Side-chain replacements in a minibinder directed at a STAS domain

The target was a STAS domain-containing protein from Oxalobacteraceae.

Target sequence: MMKPVMITISGELTIYQVAETRALLQRALTDHDGSDQLMLDLAGVTECDGAGVQLLLAFSQAVAAGGTDLVLCYVAPFLADLLREFGLGSRFAECAPAVAA

The starting design was a 78-residue minibinder that met the target with two helices.

Starting sequence: SKSSNKEFIKLLEKTYKELKKFAKKAVEEEAEEEGFSAKEKKKKMKKLLRRLERALKALIKPFMEQEEEEEEEEEEEN

The two are predicted to dock like this:
Amino acid sequence: MMKPVMITISGELTIYQVAETRALLQRALTDHDGSDQLMLDLAGVTECDGAGVQLLLAFSQAVAAGGTDLVLCYVAPFLADLLREFGLGSRFAECAPAVAA
Amino acid sequence: SKSSNKEFIKLLEKTYKELKKFAKKAVEEEAEEEGFSAKEKKKKMKKLLRRLERALKALIKPFMEQEEEEEEEEEEEN
Repeated sequence: MMKPVMITISGELTIYQVAETRALLQRALTDHDGSDQLMLDLAGVTECDGAGVQLLLAFSQAVAAGGTDLVLCYVAPFLADLLREFGLGSRFAECAPAVAA
Repeated sequence: SKSSNKEFIKLLEKTYKELKKFAKKAVEEEAEEEGFSAKEKKKKMKKLLRRLERALKALIKPFMEQEEEEEEEEEEEN
């Protein structure tokens, strides 16, 4: 039975966390069991820079090489704006949107 | 390992090239929708591409420095 894989990133997604973030994502790739999707829980991300954006895209390309879509969950407005600025507004699959109140 | 670092750097460089393509297309589309002059489009494009280049250099730097330190130690032993 396949287990859904959701990886949590908390705090800053910047140049200062590249080695730590890489290790987390690499472990997720190793533990991945062939699901069509790998989910990133980004609710706890409080800061991101251009290095963080490049790292997210690099990870997306790495999982895509194995046939897996990277899915971004709980993307805060500031991060969505940053991704859109770099032309990535529709590049990533997103978790199902919450129903508008 | 060193071979894992080299593969990671290659992935980052490939990603950078792809991100440049996305960023350029986004600026061109915004310029058409907003009616930017050619000067405004060039300025926004240059600024965005400079941010991407700085980010790539910062991403790679820690792994390049690790390799330089190992080379310096070997030279001192000789």

The site was largely helical. It included a nonpolar surface formed by Ile15, Val18, Gly50, Ala51, Leu55, Leu57, Ala58, Phe86 and Leu88, together with the polar residues Arg22, Gln54, Gln61, Glu85 and Arg91. All structures and binding outcomes were computed, and experiments might show something different. Each candidate was made from, and compared with, the best design then available, called the working design.

The L59R form of the binder was predicted to grip the target far less tightly. Leu59, in the binder's second helix, had rested against target Val18, Ala51 and Gln54, and the candidate had no reliable bound arrangement. A long, charged side chain probably could not be accommodated on this mostly nonpolar patch.

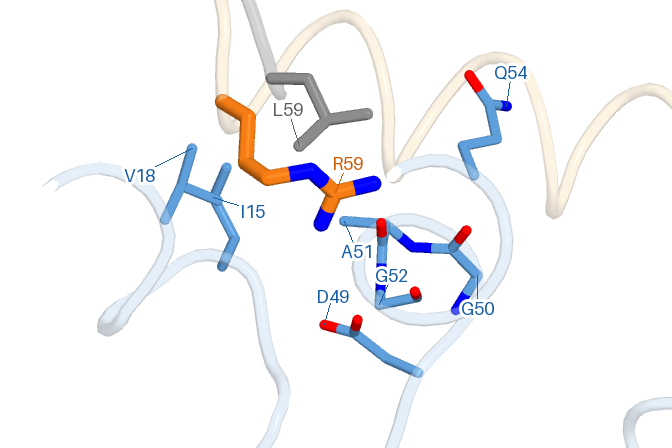
L59R, with the variant laid onto the earlier pose, shows the old side chain in gray, the new in orange and target residues including Val18, Ala51 and Gln54 in blue. In every panel, a dashed line is a polar contact in that particular model; only those that persist from model to model count as bonds in the text.

Given N5L/T15A, the binder was expected to bind worse. In its first helix, Asn5 had hydrogen-bonded to target Arg22, while Thr15 had touched target Leu57 and Ala58 and hydrogen-bonded to Gln61. Both replacements removed a polar group, but the candidate's placement was too uncertain to show which mattered.

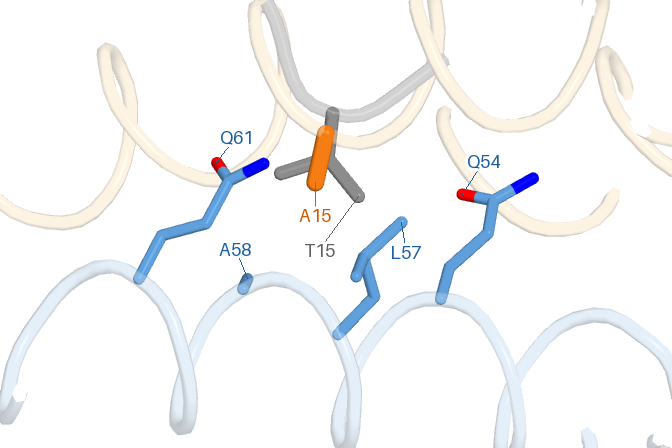
T15A is shown beside target Gln54, Leu57, Ala58 and Gln61.

With L11I in place, predicted binding was weaker than for the working design. Leu11 of the binder's first helix had lain against target Ala58, and no dependable pose emerged with isoleucine. The two side chains are equal in size, so branching close to the backbone may have spoiled the fit or the helix.

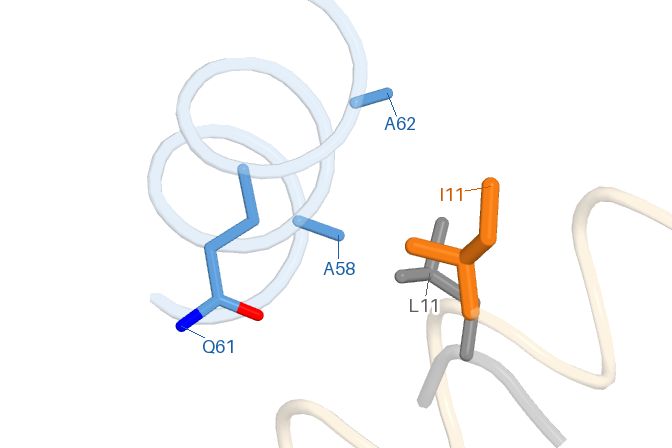
L11I is shown beside target Ala58, Gln61 and Ala62.

The candidate T15A/F22R outperformed the working design in predicted binding. Binder Ala15 stayed against target Leu57 and Ala58, and now hydrogen-bonded to Gln61 through its backbone. Further along the first helix, the new arginine kept the phenylalanine's contacts with target Gly87, Leu88 and Arg91 and added a hydrogen bond to the Gly87 backbone, despite the nearby positive charge of Arg91.

Elsewhere, binder Glu18 gained contact with target Leu57 and a hydrogen bond to Gln61, and binder Leu11 reached target Ala62. Binder Leu19 and Ala55 lost touch with target Leu57 and Gly50, respectively. The smaller residue at position 15 may have let the helix settle differently, although neither replacement could be credited alone. Both were carried forward.

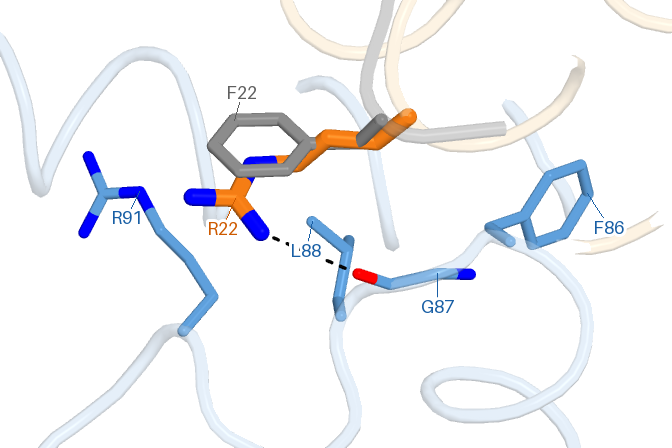
F22R is shown beside target Phe86, Gly87, Leu88 and Arg91.

With L12R/A26T, the modelled complex seemed far more loosely bound, and its arrangement was uncertain. Both positions lay in the binder's first helix, where Leu12 had only grazed target Gln54, Leu55 and Ala58, and Ala26 the stretch from Arg84 to Gly87. Such light contacts did not explain the loss, though added charge or bulk may have disturbed the interface or the binder's fold.

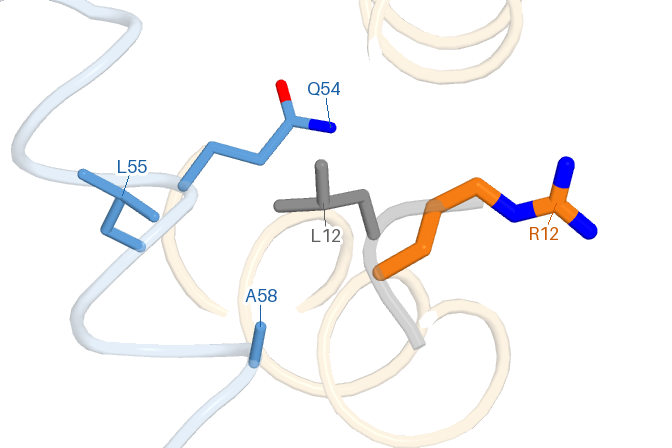
L12R is shown beside target Gln54, Leu55 and Ala58, with the variant laid onto the earlier pose.

The A55D form was predicted to hold the target more tightly. In the binder's second helix, Ala55 had touched target Ala51, whereas the aspartate lay against Gly50. These residues sit near the start of a target helix, where a negative charge is often favorable. That may have helped, although no new hydrogen bond or salt bridge appeared. A55D joined the working design.

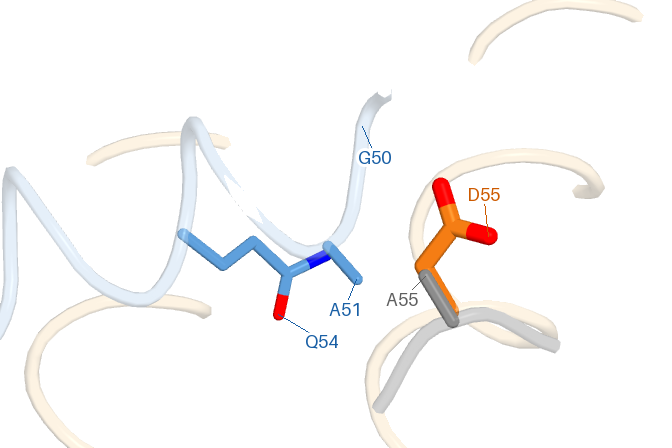
A55D is shown beside target Gly50, Ala51 and Gln54.

A binder given S4E was expected to bind essentially no differently. Ser4, in the loop before the binder's first helix, had hydrogen-bonded to target Arg22 through its backbone, and glutamate did the same. A backbone bond need not depend on the side chain, and the new charge formed no salt bridge. The replacement was not kept.

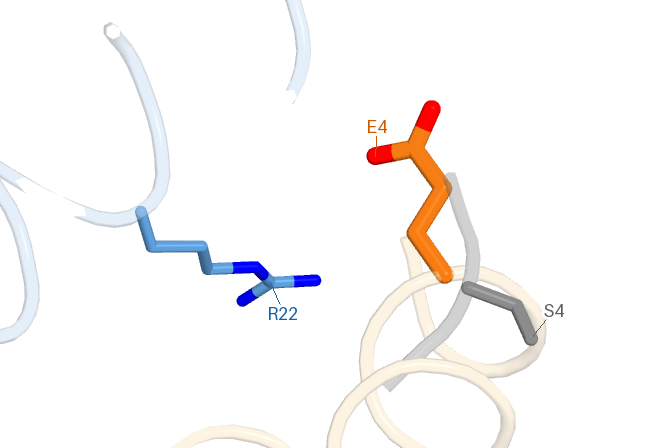
S4E is shown beside target Arg22.

With A15L/A26L in place, computed binding was far weaker and no trustworthy pose was found. Binder Ala15 had sat against target Leu57, Ala58 and Gln61, while Ala26 had only skimmed target Glu85 and Gly87. Leucine at either position could have held the first helix away from the target.

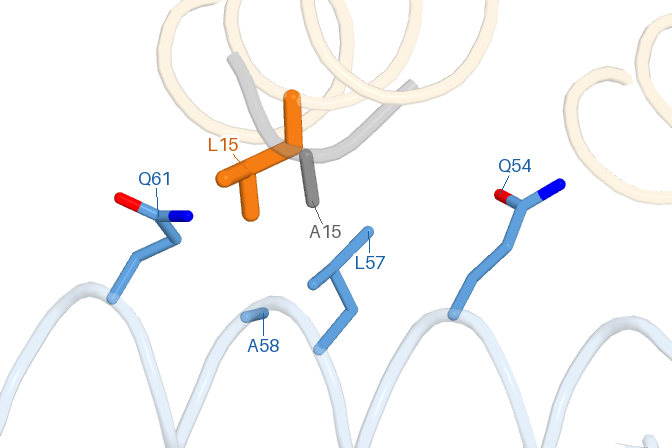
A15L is shown beside target Gln54, Leu57, Ala58 and Gln61.

R51Y/F63K fell far short of the working design in predicted binding. In the binder's second helix, Arg51 had formed a salt bridge with target Glu85 and leaned on Phe86, while Phe63 had covered target Val18 and Arg22. Neither new residue kept a consistent contact. Tyrosine lacks the charge for the salt bridge, and lysine would bring a positive charge toward target Arg22, so either could have been responsible.

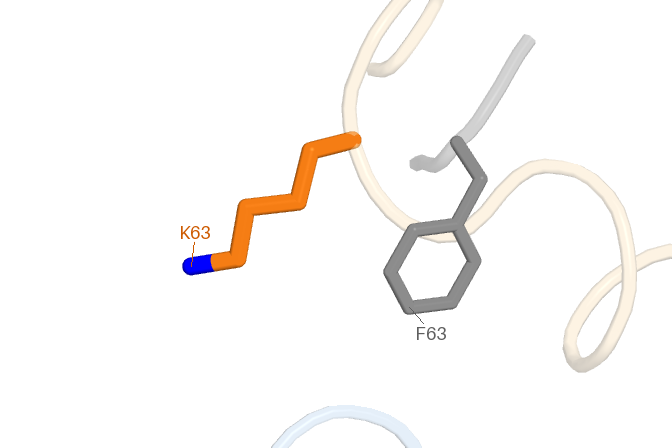
F63K is shown with the old binder laid onto the new pose and no target residue close enough to be drawn.

With L52I, the predicted complex seemed more tightly bound. Like the leucine before it, this second-helix isoleucine touched target Phe86 and hydrogen-bonded to Gln54 through its backbone. Binder Ala23 meanwhile lost its contact and backbone hydrogen bond with target Phe86. The contacts did not account for the gain, which may have reflected a subtler fit of shape. L52I was carried forward.

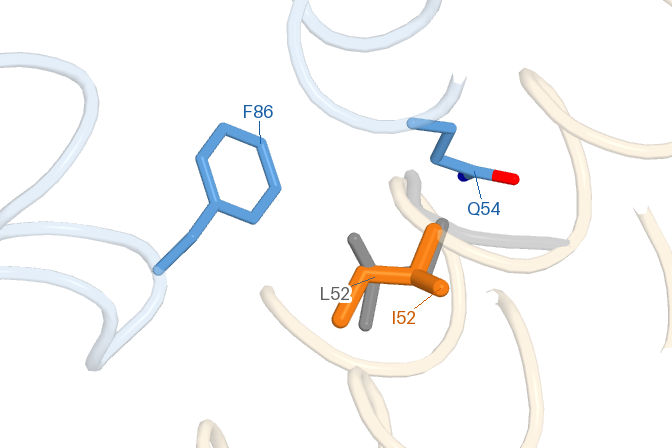
L52I is shown beside target Gln54 and Phe86.

The K14S/E28K form was predicted to grip about as tightly as the working design, and was set aside. In the binder's first helix, Ser14 exchanged the lysine's packing against target Gln61 for a hydrogen bond, perhaps an even trade. Binder position 28 made no lasting contact with either charge.

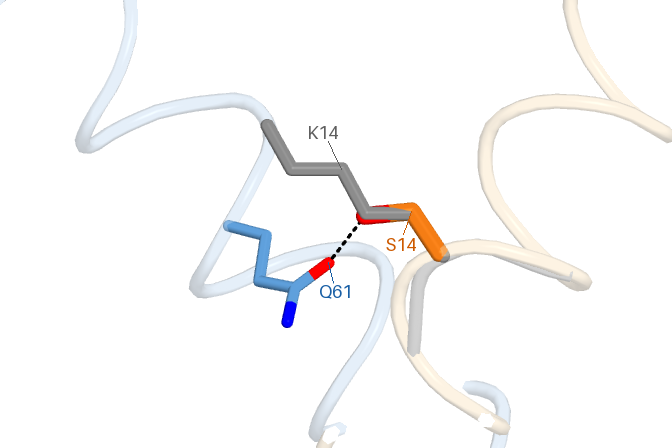
K14S is shown beside target Gln61.

Given N5L/M45Q, the binder was expected to bind worse. Leucine could not reproduce the hydrogen bond from binder Asn5 to target Arg22, which it only brushed. Binder Ser4 lost its backbone bond to that arginine and binder Leu11 left target Ala58, despite new hydrogen bonds from binder Ser4 and Ala23 to target Gln26 and Phe86, respectively. Position 45, in the second helix, stayed clear of the target. N5L was therefore the likelier cause, though an effect of M45Q on the fold remained possible.

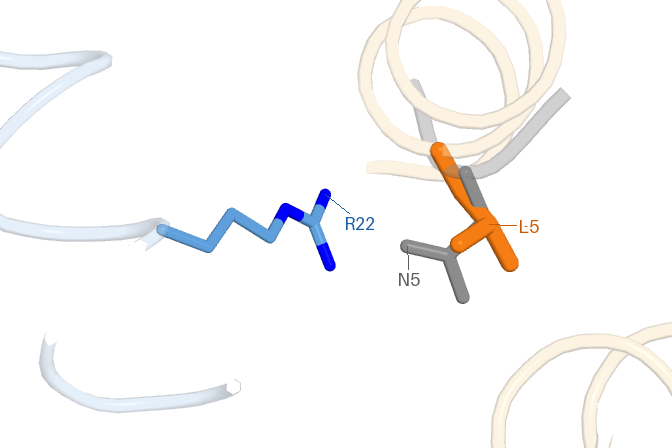
N5L is shown beside target Arg22.

With K6R in place, predicted binding was about the same, and the working design was retained. The replacement preserved the positive charge at a first-helix position where neither residue steadily engaged the target.

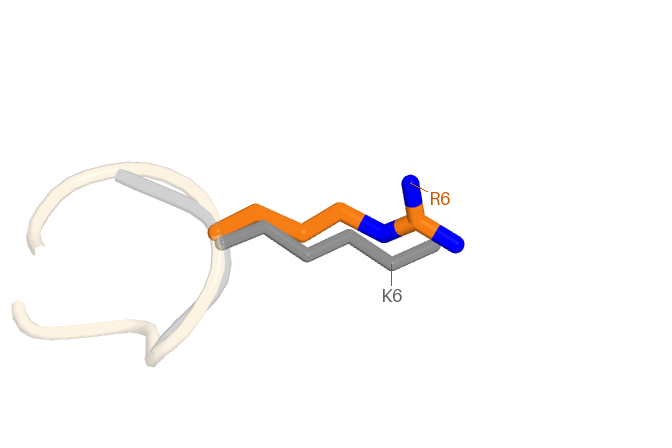
K6R is shown with no target residue close enough to be drawn.

K2A/S4E roughly matched the working design in computed binding and was not adopted. In the binder's opening loop, position 2 had no regular target partner before or after. Glu4 lost the serine's side-chain hydrogen bond to target Arg22 but kept the backbone bond, suggesting that the side-chain bond was dispensable.

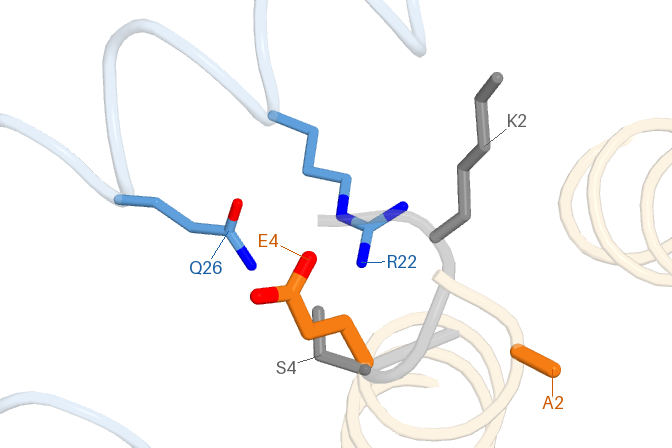
S4E and K2A are shown with target Arg22 and Gln26.

With K14S/L56H, the modelled complex seemed about as tightly bound, so neither replacement was kept. Binder Ser14 again hydrogen-bonded to target Gln61 where lysine had packed. In the second helix, His56 only skirted target Gln54, as leucine had. Binder Leu59 lost its contact with that glutamine without evident cost.

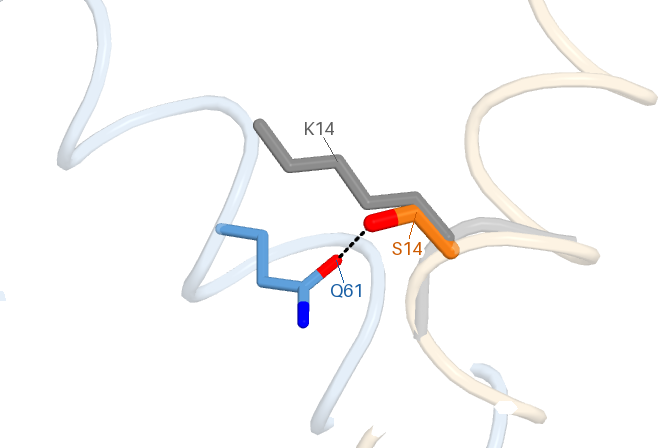
K14S is shown beside target Gln61.

The form carrying L56H alone was predicted to hold the target about as tightly, and the working design stood. Both leucine and histidine made only glancing contact with target Gln54, consistent with a peripheral position that tolerated a more polar residue.

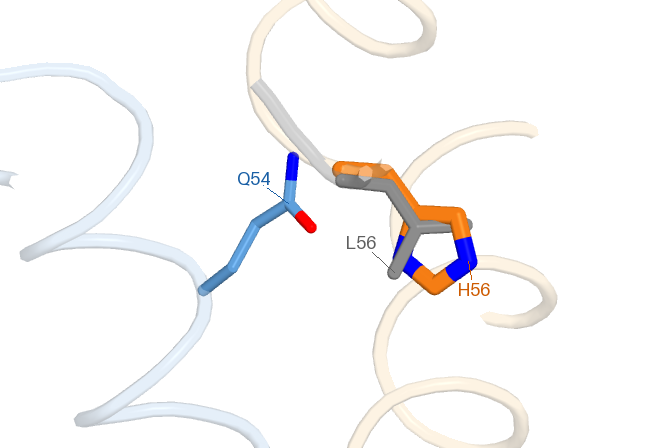
L56H is shown beside target Gln54.

A binder given K14Q/A15L was expected to bind less well. Binder Gln14 lost the lysine's contact with target Gln61. Leu15 touched target Leu57, Ala58 and Gln61 but lacked the alanine's backbone hydrogen bond. Binder Glu18 lost its hold on target Leu57 and Gln61, and binder Leu11 shifted from Ala62 to Gln61, while the binder's Arg22 gained contact with target Gly87. This undid several contacts acquired with T15A/F22R and suggested crowding at position 15, although K14Q may have contributed.

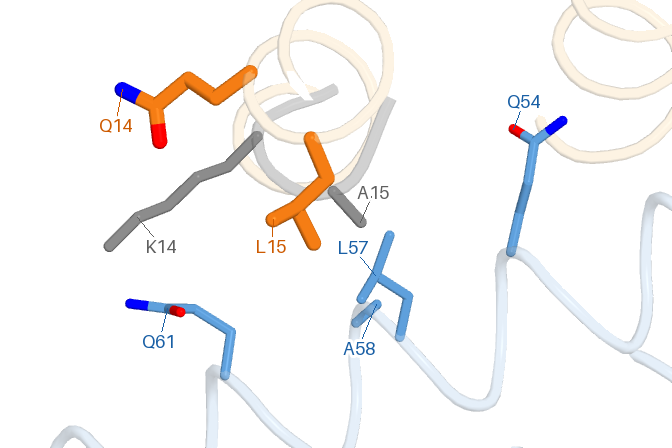
A15L and K14Q are shown beside target Gln54, Leu57, Ala58 and Gln61.

With Y16R in place, predicted binding was weaker. Tyr16 of the binder's first helix had only just reached target Gln54, and arginine made no persistent contact. So small a change at the interface explained little, but the aromatic ring may have supported the binder's own packing.

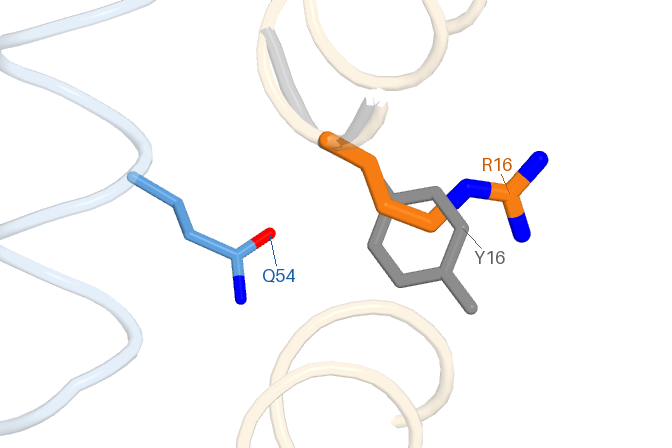
Y16R is shown beside target Gln54.

N5W/R51W performed far below the working design in predicted binding. Binder Trp5 scarcely met target Arg22, to which asparagine had hydrogen-bonded. Binder Trp51 lay against target Leu82 and Phe86 but gave up the salt bridge with Glu85. Binder Ser4 also lost its backbone bond to target Arg22, and binder Leu11 and Phe63 lost contact with target Ala58 and Val18, respectively. Aromatic bulk apparently did not make up for the polar interactions, though the two replacements could not be separated.

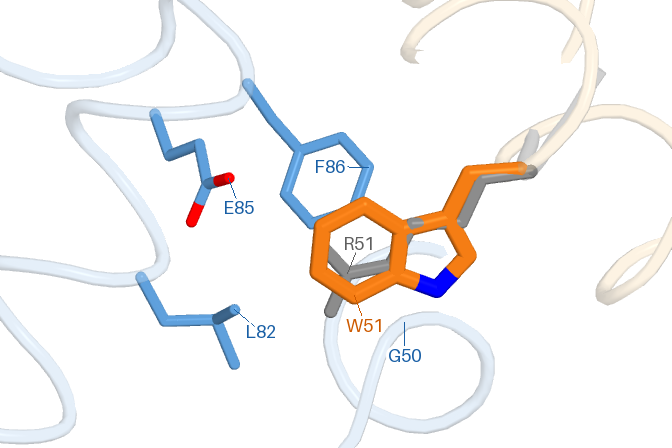
R51W is shown beside target Gly50, Leu82, Glu85 and Phe86.

The best design overall carried T15A/F22R/L52I/A55D. It was predicted to bind far better than the starting design, and its interface was modelled with confidence.

Final sequence: SKSSNKEFIKLLEKAYKELKKRAKKAVEEEAEEEGFSAKEKKKKMKKLLRRIERDLKALIKPFMEQEEEEEEEEEEEN

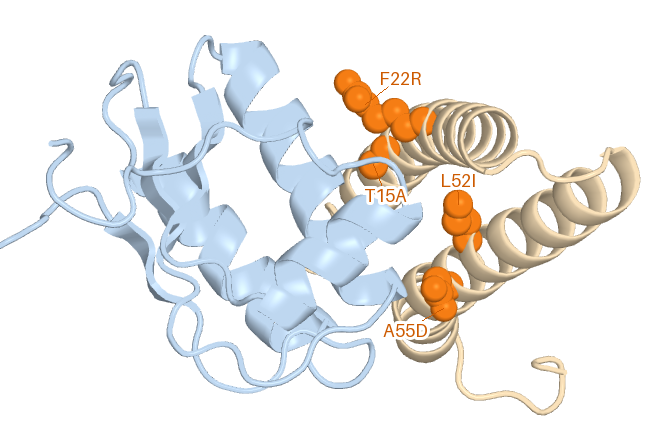
The whole final complex is shown with the target in pale blue, the binder in pale orange and side chains that differ from the start as orange spheres.

The predictions favored a binder that covered the target's nonpolar surface closely. In the final model, binder Phe8, Leu59 and Phe63 gathered around target Val18, Leu11 lay on Ala58 and Ala62, and Leu19, Leu48 and Ile52 surrounded Phe86. Shape mattered, since leucine was preferred to isoleucine at binder position 11 and the reverse held at 52. Aspartate was favored at binder position 55, beside target Gly50. So was the pairing of a small residue at 15, facing target Leu57 and Ala58, with arginine at 22, near the Gly87 loop.

At the margins, the predictions favored keeping binder Asn5 opposite target Arg22 and binder Arg51 opposite Glu85, though neither was replaced alone. Binder Glu18 completed this polar border, hydrogen-bonding to target Gln61 and forming a salt bridge with Arg91. Binder positions 2, 4, 6, 28 and 56, and serine at 14, offered latitude without predicted gain. The changes to avoid were arginine at 59 or 16 and, on the evidence of paired replacements only, arginine at 12, lysine at 63, larger side chains at 15 or 26, and leucine or aromatic residues in place of the polar partners at 5 and 51.